A binder for this site on a PIN domain-containing protein faced a mixed chemical problem. The mostly helical surface offered leucines and aromatic rings to cover, but among them lay charged groups, many acidic, that are costly to bury without a partner.

Target sequence: MSAEAMIDASLFMGMHSTDDTVRGRCKSFFAQRLTGRVSMSLEHVGFCDNLVWSYPRAEQDAYYPFMDVLHTDMRIDRIGYEETDLKFALDTAWPPDLPWHERLLLAMATRLGAVVHTASSRLTGRTDLPAAVVSVLNTAQDSAVDFPEPLERLYADSLALRVAPERV

The starting design was a 66-residue minibinder that met the target with a helix and three strands.

Starting sequence: SRLRRLERLLRRSYEYRRRVEEAARRSPLGFVEVDVSMLLSLDSVKVHVYLRSRRGRYYRGRVVLR

Modelled complex:
């Protein structure tokens, strides 16, 4: 029942990474799951939008047609935080290198019993987190997998916008 | 406290989201895509509004609530 695969901002923005390995692995994650369902917190969607809006308008204009069609073709459930998530995030003894947005996501994942799929190096390989985490960089063995057309063309055009991994 | 402040910011952000969604539904521009996302920090929330019309025009706006 729980098919509770949650994705984070690092995985989503990783499709536009300046790092070729990160980009290929993250793209393949989405291309393989177009007919499936994942969830994403509203705050991580907001993180992505906040980041993208810092780029020139022409790059944003290339990005959003792809993003709009992806969200139409793939079921990405956007889930809001509950007040208990806020308390959990504030009360938990986190590793000091975790930014607030990752702490909030892990609090939500704990509440939902969800597994977080991530491209964040901060989350990878840890045993001290309250929620289960899977790195798409360490478990994906596939070469880059293409989206079906017309989504692949929109994706290719969207690569006018690129994001360094450290910005996510 | 920090918790009470965050709770108020969250509630205000969801209220703002509801208002945007309602306004978009009533708009004569016929929005077919209404995406409202948020980025909650410890002392503010940034609410991002993305709207697409039936004709494909995009509208973007951001509000910071404190």
């Amino acid at each position: 029942m729980s098919a509770e695969a949650m994705i984070d901002a690092s995985l989503f923005m990783g499709m536009h990474s300046t790092d070729d390995t990160v980009r290929g692995r993250c793209k393949s994650f989405f291309a393989q799951r177009l007919t499936g369902r994942v969830s994403m917190s509203l705050e991580h969607v907001g993180f992505c939008d906040n980041l993208v809006w810092s780029y020139p308008r022409a790059e944003q204009d290339a990005y959003y047609p792809f993003m709009d069609v992806l969200h139409t073709d793939m079921r990405i459930d956007r889930i809001g935080y509950e007040e208990t998530d806020l308390k959990f995030a504030l009360d938990t003894a986190w590793p000091p290198d975790l930014p607030w947005h990752e702490r909030l996501l892990l609090a939500m994942a704990t509440r939902l019993g969800a597994v977080v799929h991530t491209a964040s190096s901060r989350l990878t390989g840890r045993t001290d987190l309250p929620a289960a985490v899977v790195s798409v960089l360490n478990t994906a063995q596939d070469s880059a997998v293409d989206f079906p057309e017309p989504l692949e063309r929109l994706y290719a055009d969207s690569l006018a916008l690129r994001v360094a991994p450290e910005r996510v | 406290s920090r918790l009470r402040r965050l709770e108020r910011l969250l509630r205000r952000s969801y209220e703002y989201r509801r208002r945007v969604e309602e306004a978009a539904r009533r708009s004569p521009l016929g929005f077919v895509e209404v995406d409202v996302s948020m980025l909650l920090s410890l002392d503010s929330v940034k609410v991002h509004v993305y709207l697409r019309s039936r004709r494909g025009r995009y509208y973007r706006g951001r509000v910071v609530l404190r």

Every structure and every effect on binding described here was predicted by computation rather than measured. Each mutant was compared with the current lead, initially the starting design.

## Mutant 1: Y50F

Binder Y50, on the second strand, rested against target Y64. The binder bearing Y50F was predicted to stick about as well as the current lead, and was not kept. The phenylalanine touched target D49, W53 and Y64, suggesting that the hydroxyl was dispensable.

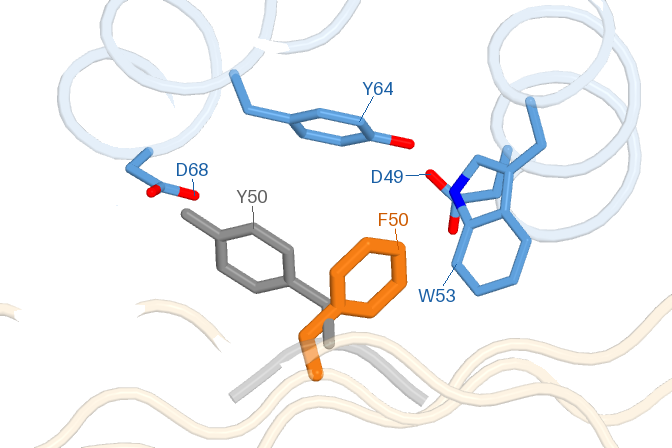
Y50F is shown with the old side chain gray, the new one orange, and target D49, W53, Y64 and D68 blue. Each close-up shows one of several predicted models, with close polar atoms joined by dashes; the description keeps to bonds found in a majority of the models.

## Mutant 2: R52E

Binder R52, also on the second strand, formed a salt bridge with target D68. The predicted affinity of R52E came out far behind the current lead's. No reliable pose emerged, plausibly because the mutation turned attraction into repulsion.

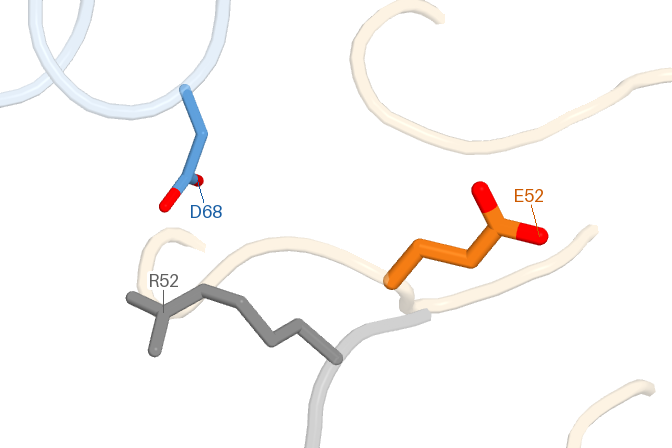
R52E is laid onto the earlier design's pose beside target D68.

## Mutant 3: M38F and L42E

Binder M38, on the first strand, touched target L42, while the binder's own L42, in a loop, touched target W100. With M38F and L42E together, predicted binding held, and neither was kept. F38 still met target L42, whereas E42 had no lasting partner. Their separate effects remained unknown.

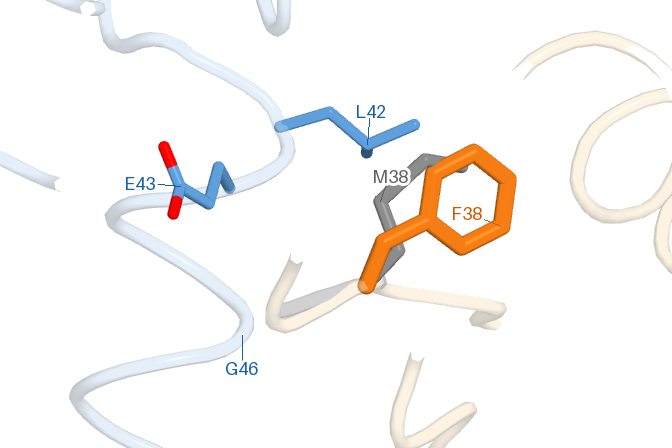
M38F is shown with target L42, E43 and G46.

## Mutant 4: R11L

R11, on the binder's helix, formed a salt bridge with target E83. The R11L binder was modelled to stick about as well as the current lead, which stayed in place. Leucine only grazed E83, so the bridge probably contributed little.

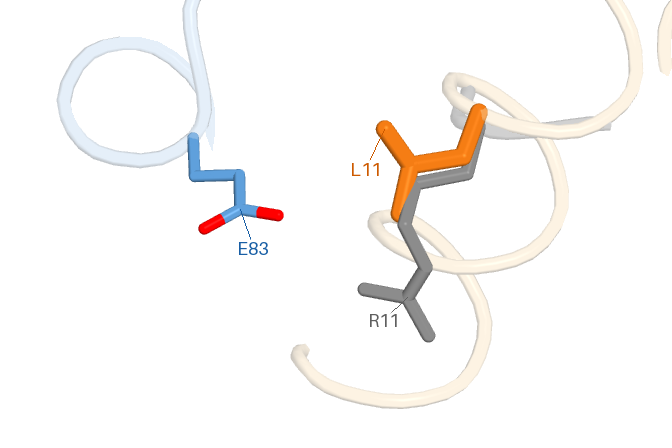
R11L is shown with target E83.

## Mutant 5: D35L

Binder D35, on the first strand, paired with the positive charge of target R78. The computed affinity of D35L fell far behind the current lead's. The binder could not be placed reliably, perhaps because leucine left the arginine without a countercharge.

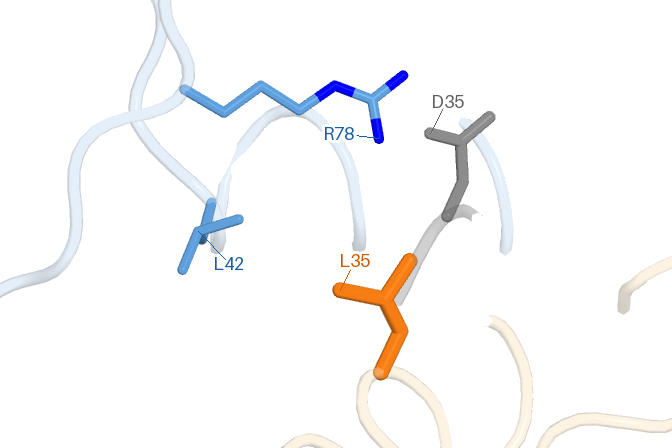
D35L is laid onto the earlier pose with target L42 and R78.

## Mutant 6: R52H

R52H put histidine in place of the binder arginine that bridged to target D68. Predicted binding worsened greatly, and the pose was uncertain. Histidine, shorter and mostly neutral, probably could not sustain the bridge.

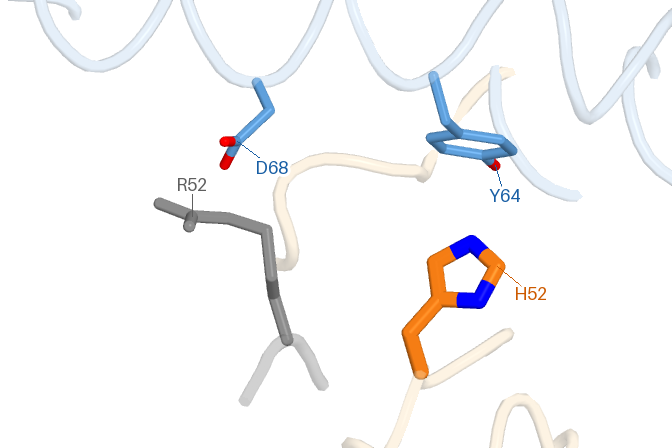
R52H is laid onto the earlier pose with target Y64 and D68.

## Mutant 7: E7L

E7, on the binder's helix, pressed against target E83, acid beside acid. The binder bearing E7L was predicted to stick better than the current lead, and replaced it. L7 lay against target E83 and L86, likely trading repulsion for nonpolar contact. Binder R11 lost its bridge to E83, again suggesting that this pairing mattered little.

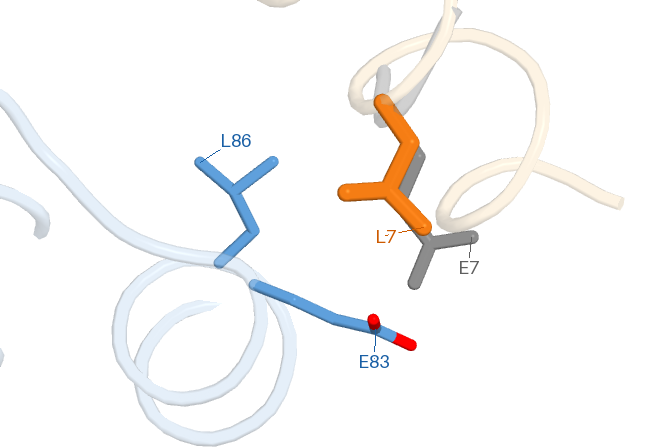
E7L is shown with target E83 and L86.

## Mutant 8: D35I

In the E7L lead, binder D35 bridged to target R78 while lying near the like charge of target D68. The predicted affinity of D35I came out far behind, with no dependable pose. Losing the bridge apparently outweighed any relief from repulsion.

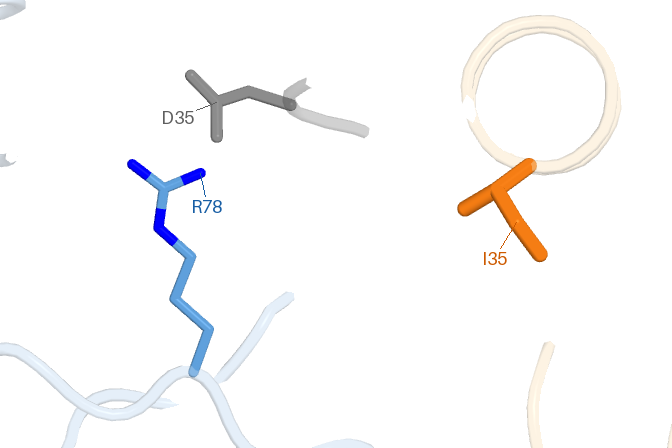
D35I is laid onto the earlier pose with target R78.

## Mutant 9: R52Q

R52Q offered target D68 a neutral amide in place of the binder's bridging arginine. Computed binding worsened sharply, and no trustworthy pose resulted. Glutamine can donate hydrogen bonds, so polarity alone seemed insufficient here.

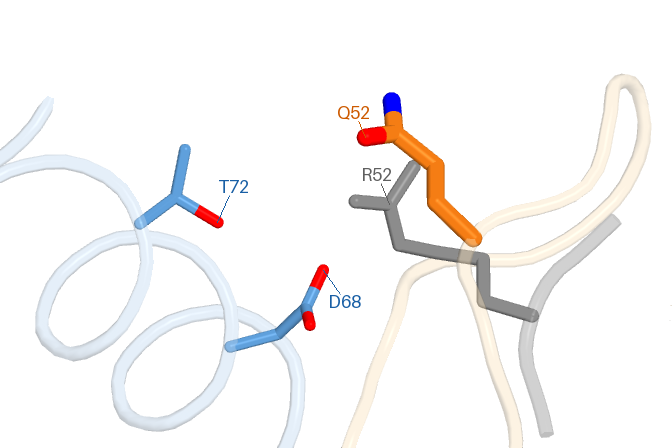
R52Q is laid onto the earlier pose with target D68 and T72.

## Mutant 10: L39I

Binder L39, on the first strand, sat against target F47 and N50. The L39I binder was predicted to stick better and became the current lead, retaining E7L. I39 kept those contacts and added target G46. Next door, binder L40 gained a backbone hydrogen bond to target E43 and contact with target L104, although binder R17 left target L42. Isoleucine's branching near the backbone suits strands and may have settled this segment against the target helix.

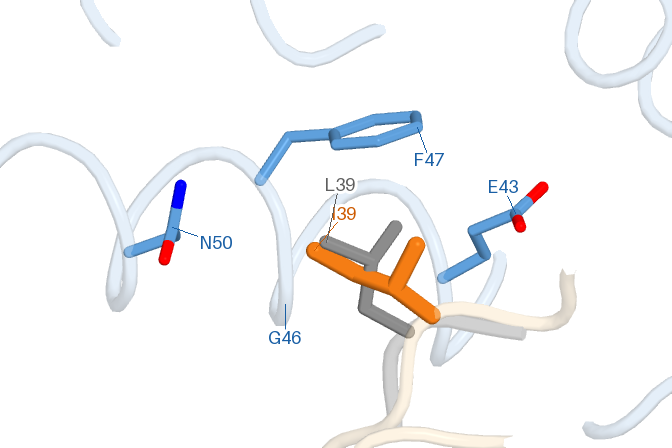
L39I is shown with target E43, G46, F47 and N50.

## Mutant 11: Y50F

Binder Y50 still leaned on target Y64 when Y50F was made in this background. Predicted affinity came out about even with the current lead's, and tyrosine stayed. F50 preserved the contact, which presumably depended on the ring.

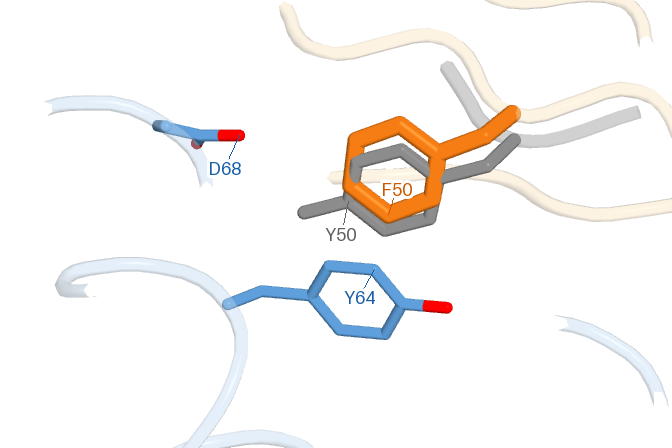
Y50F is shown with target Y64 and D68.

## Mutant 12: Y14K

Y14, on the binder's helix, touched target G80 and hydrogen-bonded to the backbone of target Y81. With Y14K, modelled binding held, and the current lead was unchanged. Lysine merely brushed Y81, implying that the tyrosine's hold on this loop was not essential.

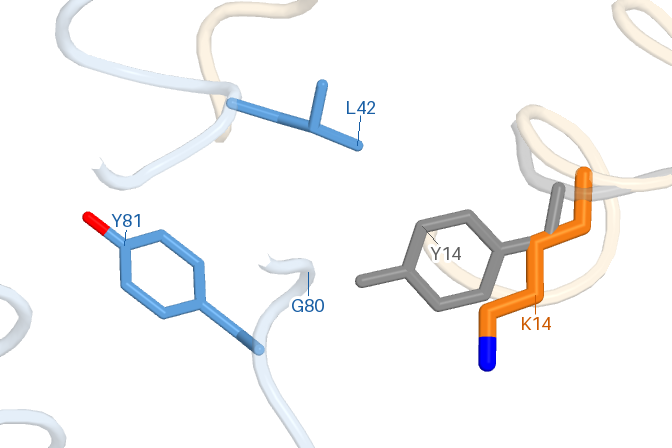
Y14K is shown with target L42, G80 and Y81.

## Mutant 13: S13F and H48F

Binder S13, on the helix, had no stable target contact, while H48, on the second strand, touched target D49, N50 and W53. The binder bearing S13F and H48F was predicted to stick better than the current lead, and both mutations were carried forward. F13 reached target L42, and F48 added target G46 to the histidine's contacts. Binder M38 and L40 also gained contact with target Y81. Broader nonpolar burial was the likely reason, though neither mutation could be credited alone.

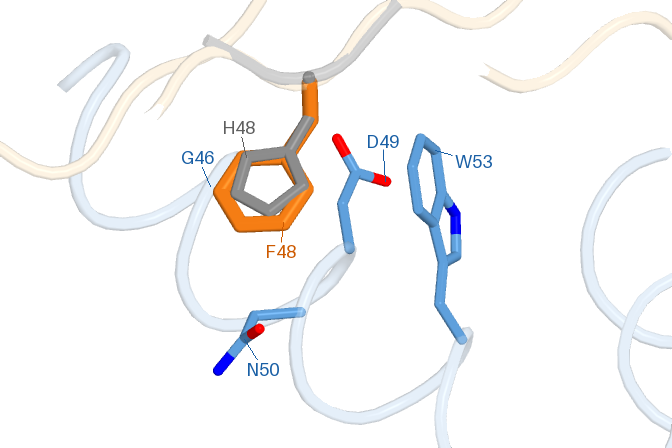
H48F is shown with target G46, D49, N50 and W53.

## Mutant 14: D35E and V49E

Binder D35 bridged to target R78 near the like charge of target D49, and binder V49, on the second strand, skimmed target W53. With D35E and V49E, computed affinity came out far behind the current lead's, leaving no reliable pose. The longer acid may have fitted the bridge poorly, or replacing valine may have disturbed the binder's sheet.

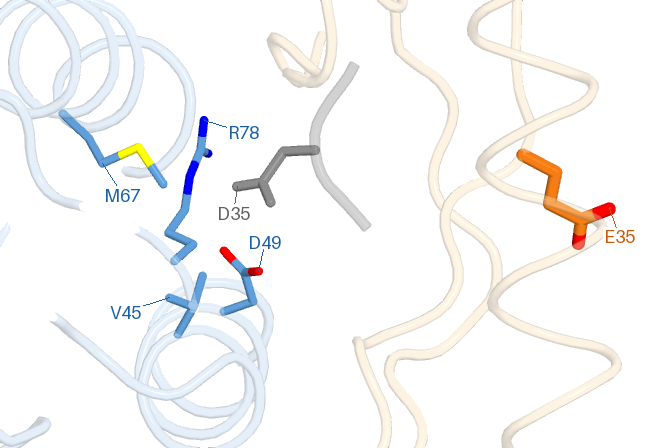
D35E is laid onto the earlier pose with target V45, D49, M67 and R78.

## Mutant 15: S37R and F48D

Binder S37, on the first strand, touched target V45 and hydrogen-bonded to target D49, while binder F48 covered target G46, D49, N50 and W53. Under S37R and F48D, predicted binding worsened greatly. R37 formed a salt bridge with target D49 but approached the positive target R78, and D48 retained only W53. Repulsion, lost aromatic packing or both could have been responsible.

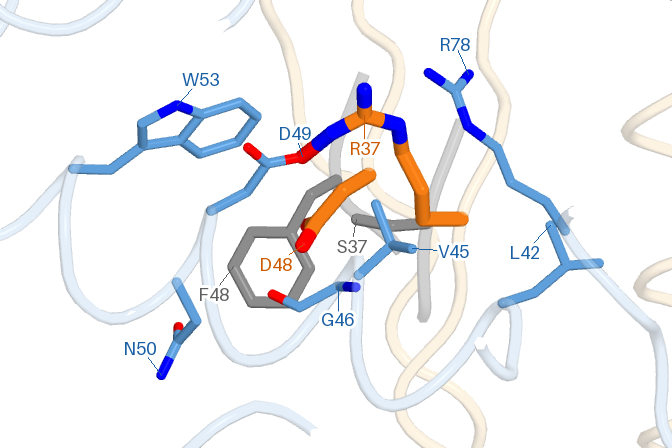
S37R and F48D are shown with target L42, V45, G46, D49, N50, W53 and R78.

## Mutant 16: Y50F

Binder Y50 now touched target Y64 and D68 and hydrogen-bonded to the latter. The Y50F binder was predicted to stick about as well as the current lead, and was not kept. F50 touched both residues without the hydrogen bond, so the hydroxyl again appeared to add little.

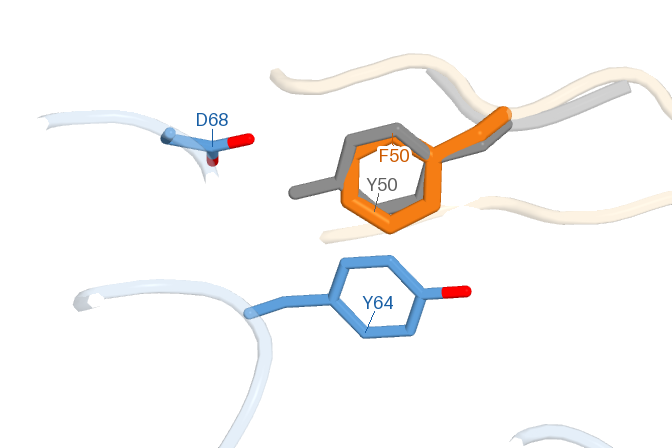
Y50F is shown beside target Y64 and D68.

## What the predictions favored

The best design was mutant 13, which carried E7L, S13F, L39I and H48F. It ranked far above the start in predicted binding, with a confidently modelled interface.

Final sequence: SRLRRLLRLLRRFYEYRRRVEEAARRSPLGFVEVDVSMILSLDSVKVFVYLRSRRGRYYRGRVVLR

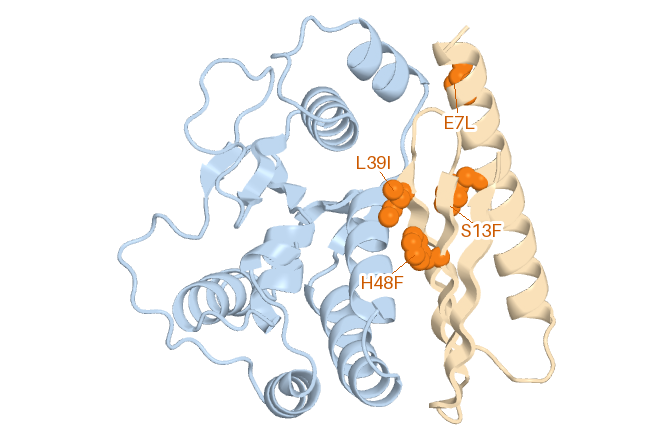
The final complex is shown with the target pale blue, the binder pale orange, and side chains that differ from the start as orange spheres.

The predictions favored nonpolar side chains on both the binder's helix and its sheet: leucine at 7 against target E83 and L86, isoleucine at 39 against target G46, F47 and N50, and phenylalanines at 13 and 48, introduced only together, against target L42 and the surface around W53. Binder L3, L6, L10 and L40 also lined the interface but were never varied. Either tyrosine or phenylalanine served at binder position 50, and positions 11 and 14 tolerated the replacements tried.

Alongside this packing, the predictions favored keeping binder D35 opposite target R78 and binder R52 opposite target D68, since every mutant that altered either fared far worse. They also argued against an acid at binder position 7, beside target E83, and against exchanging the small, polar S37 and the aromatic F48 together for arginine and aspartate.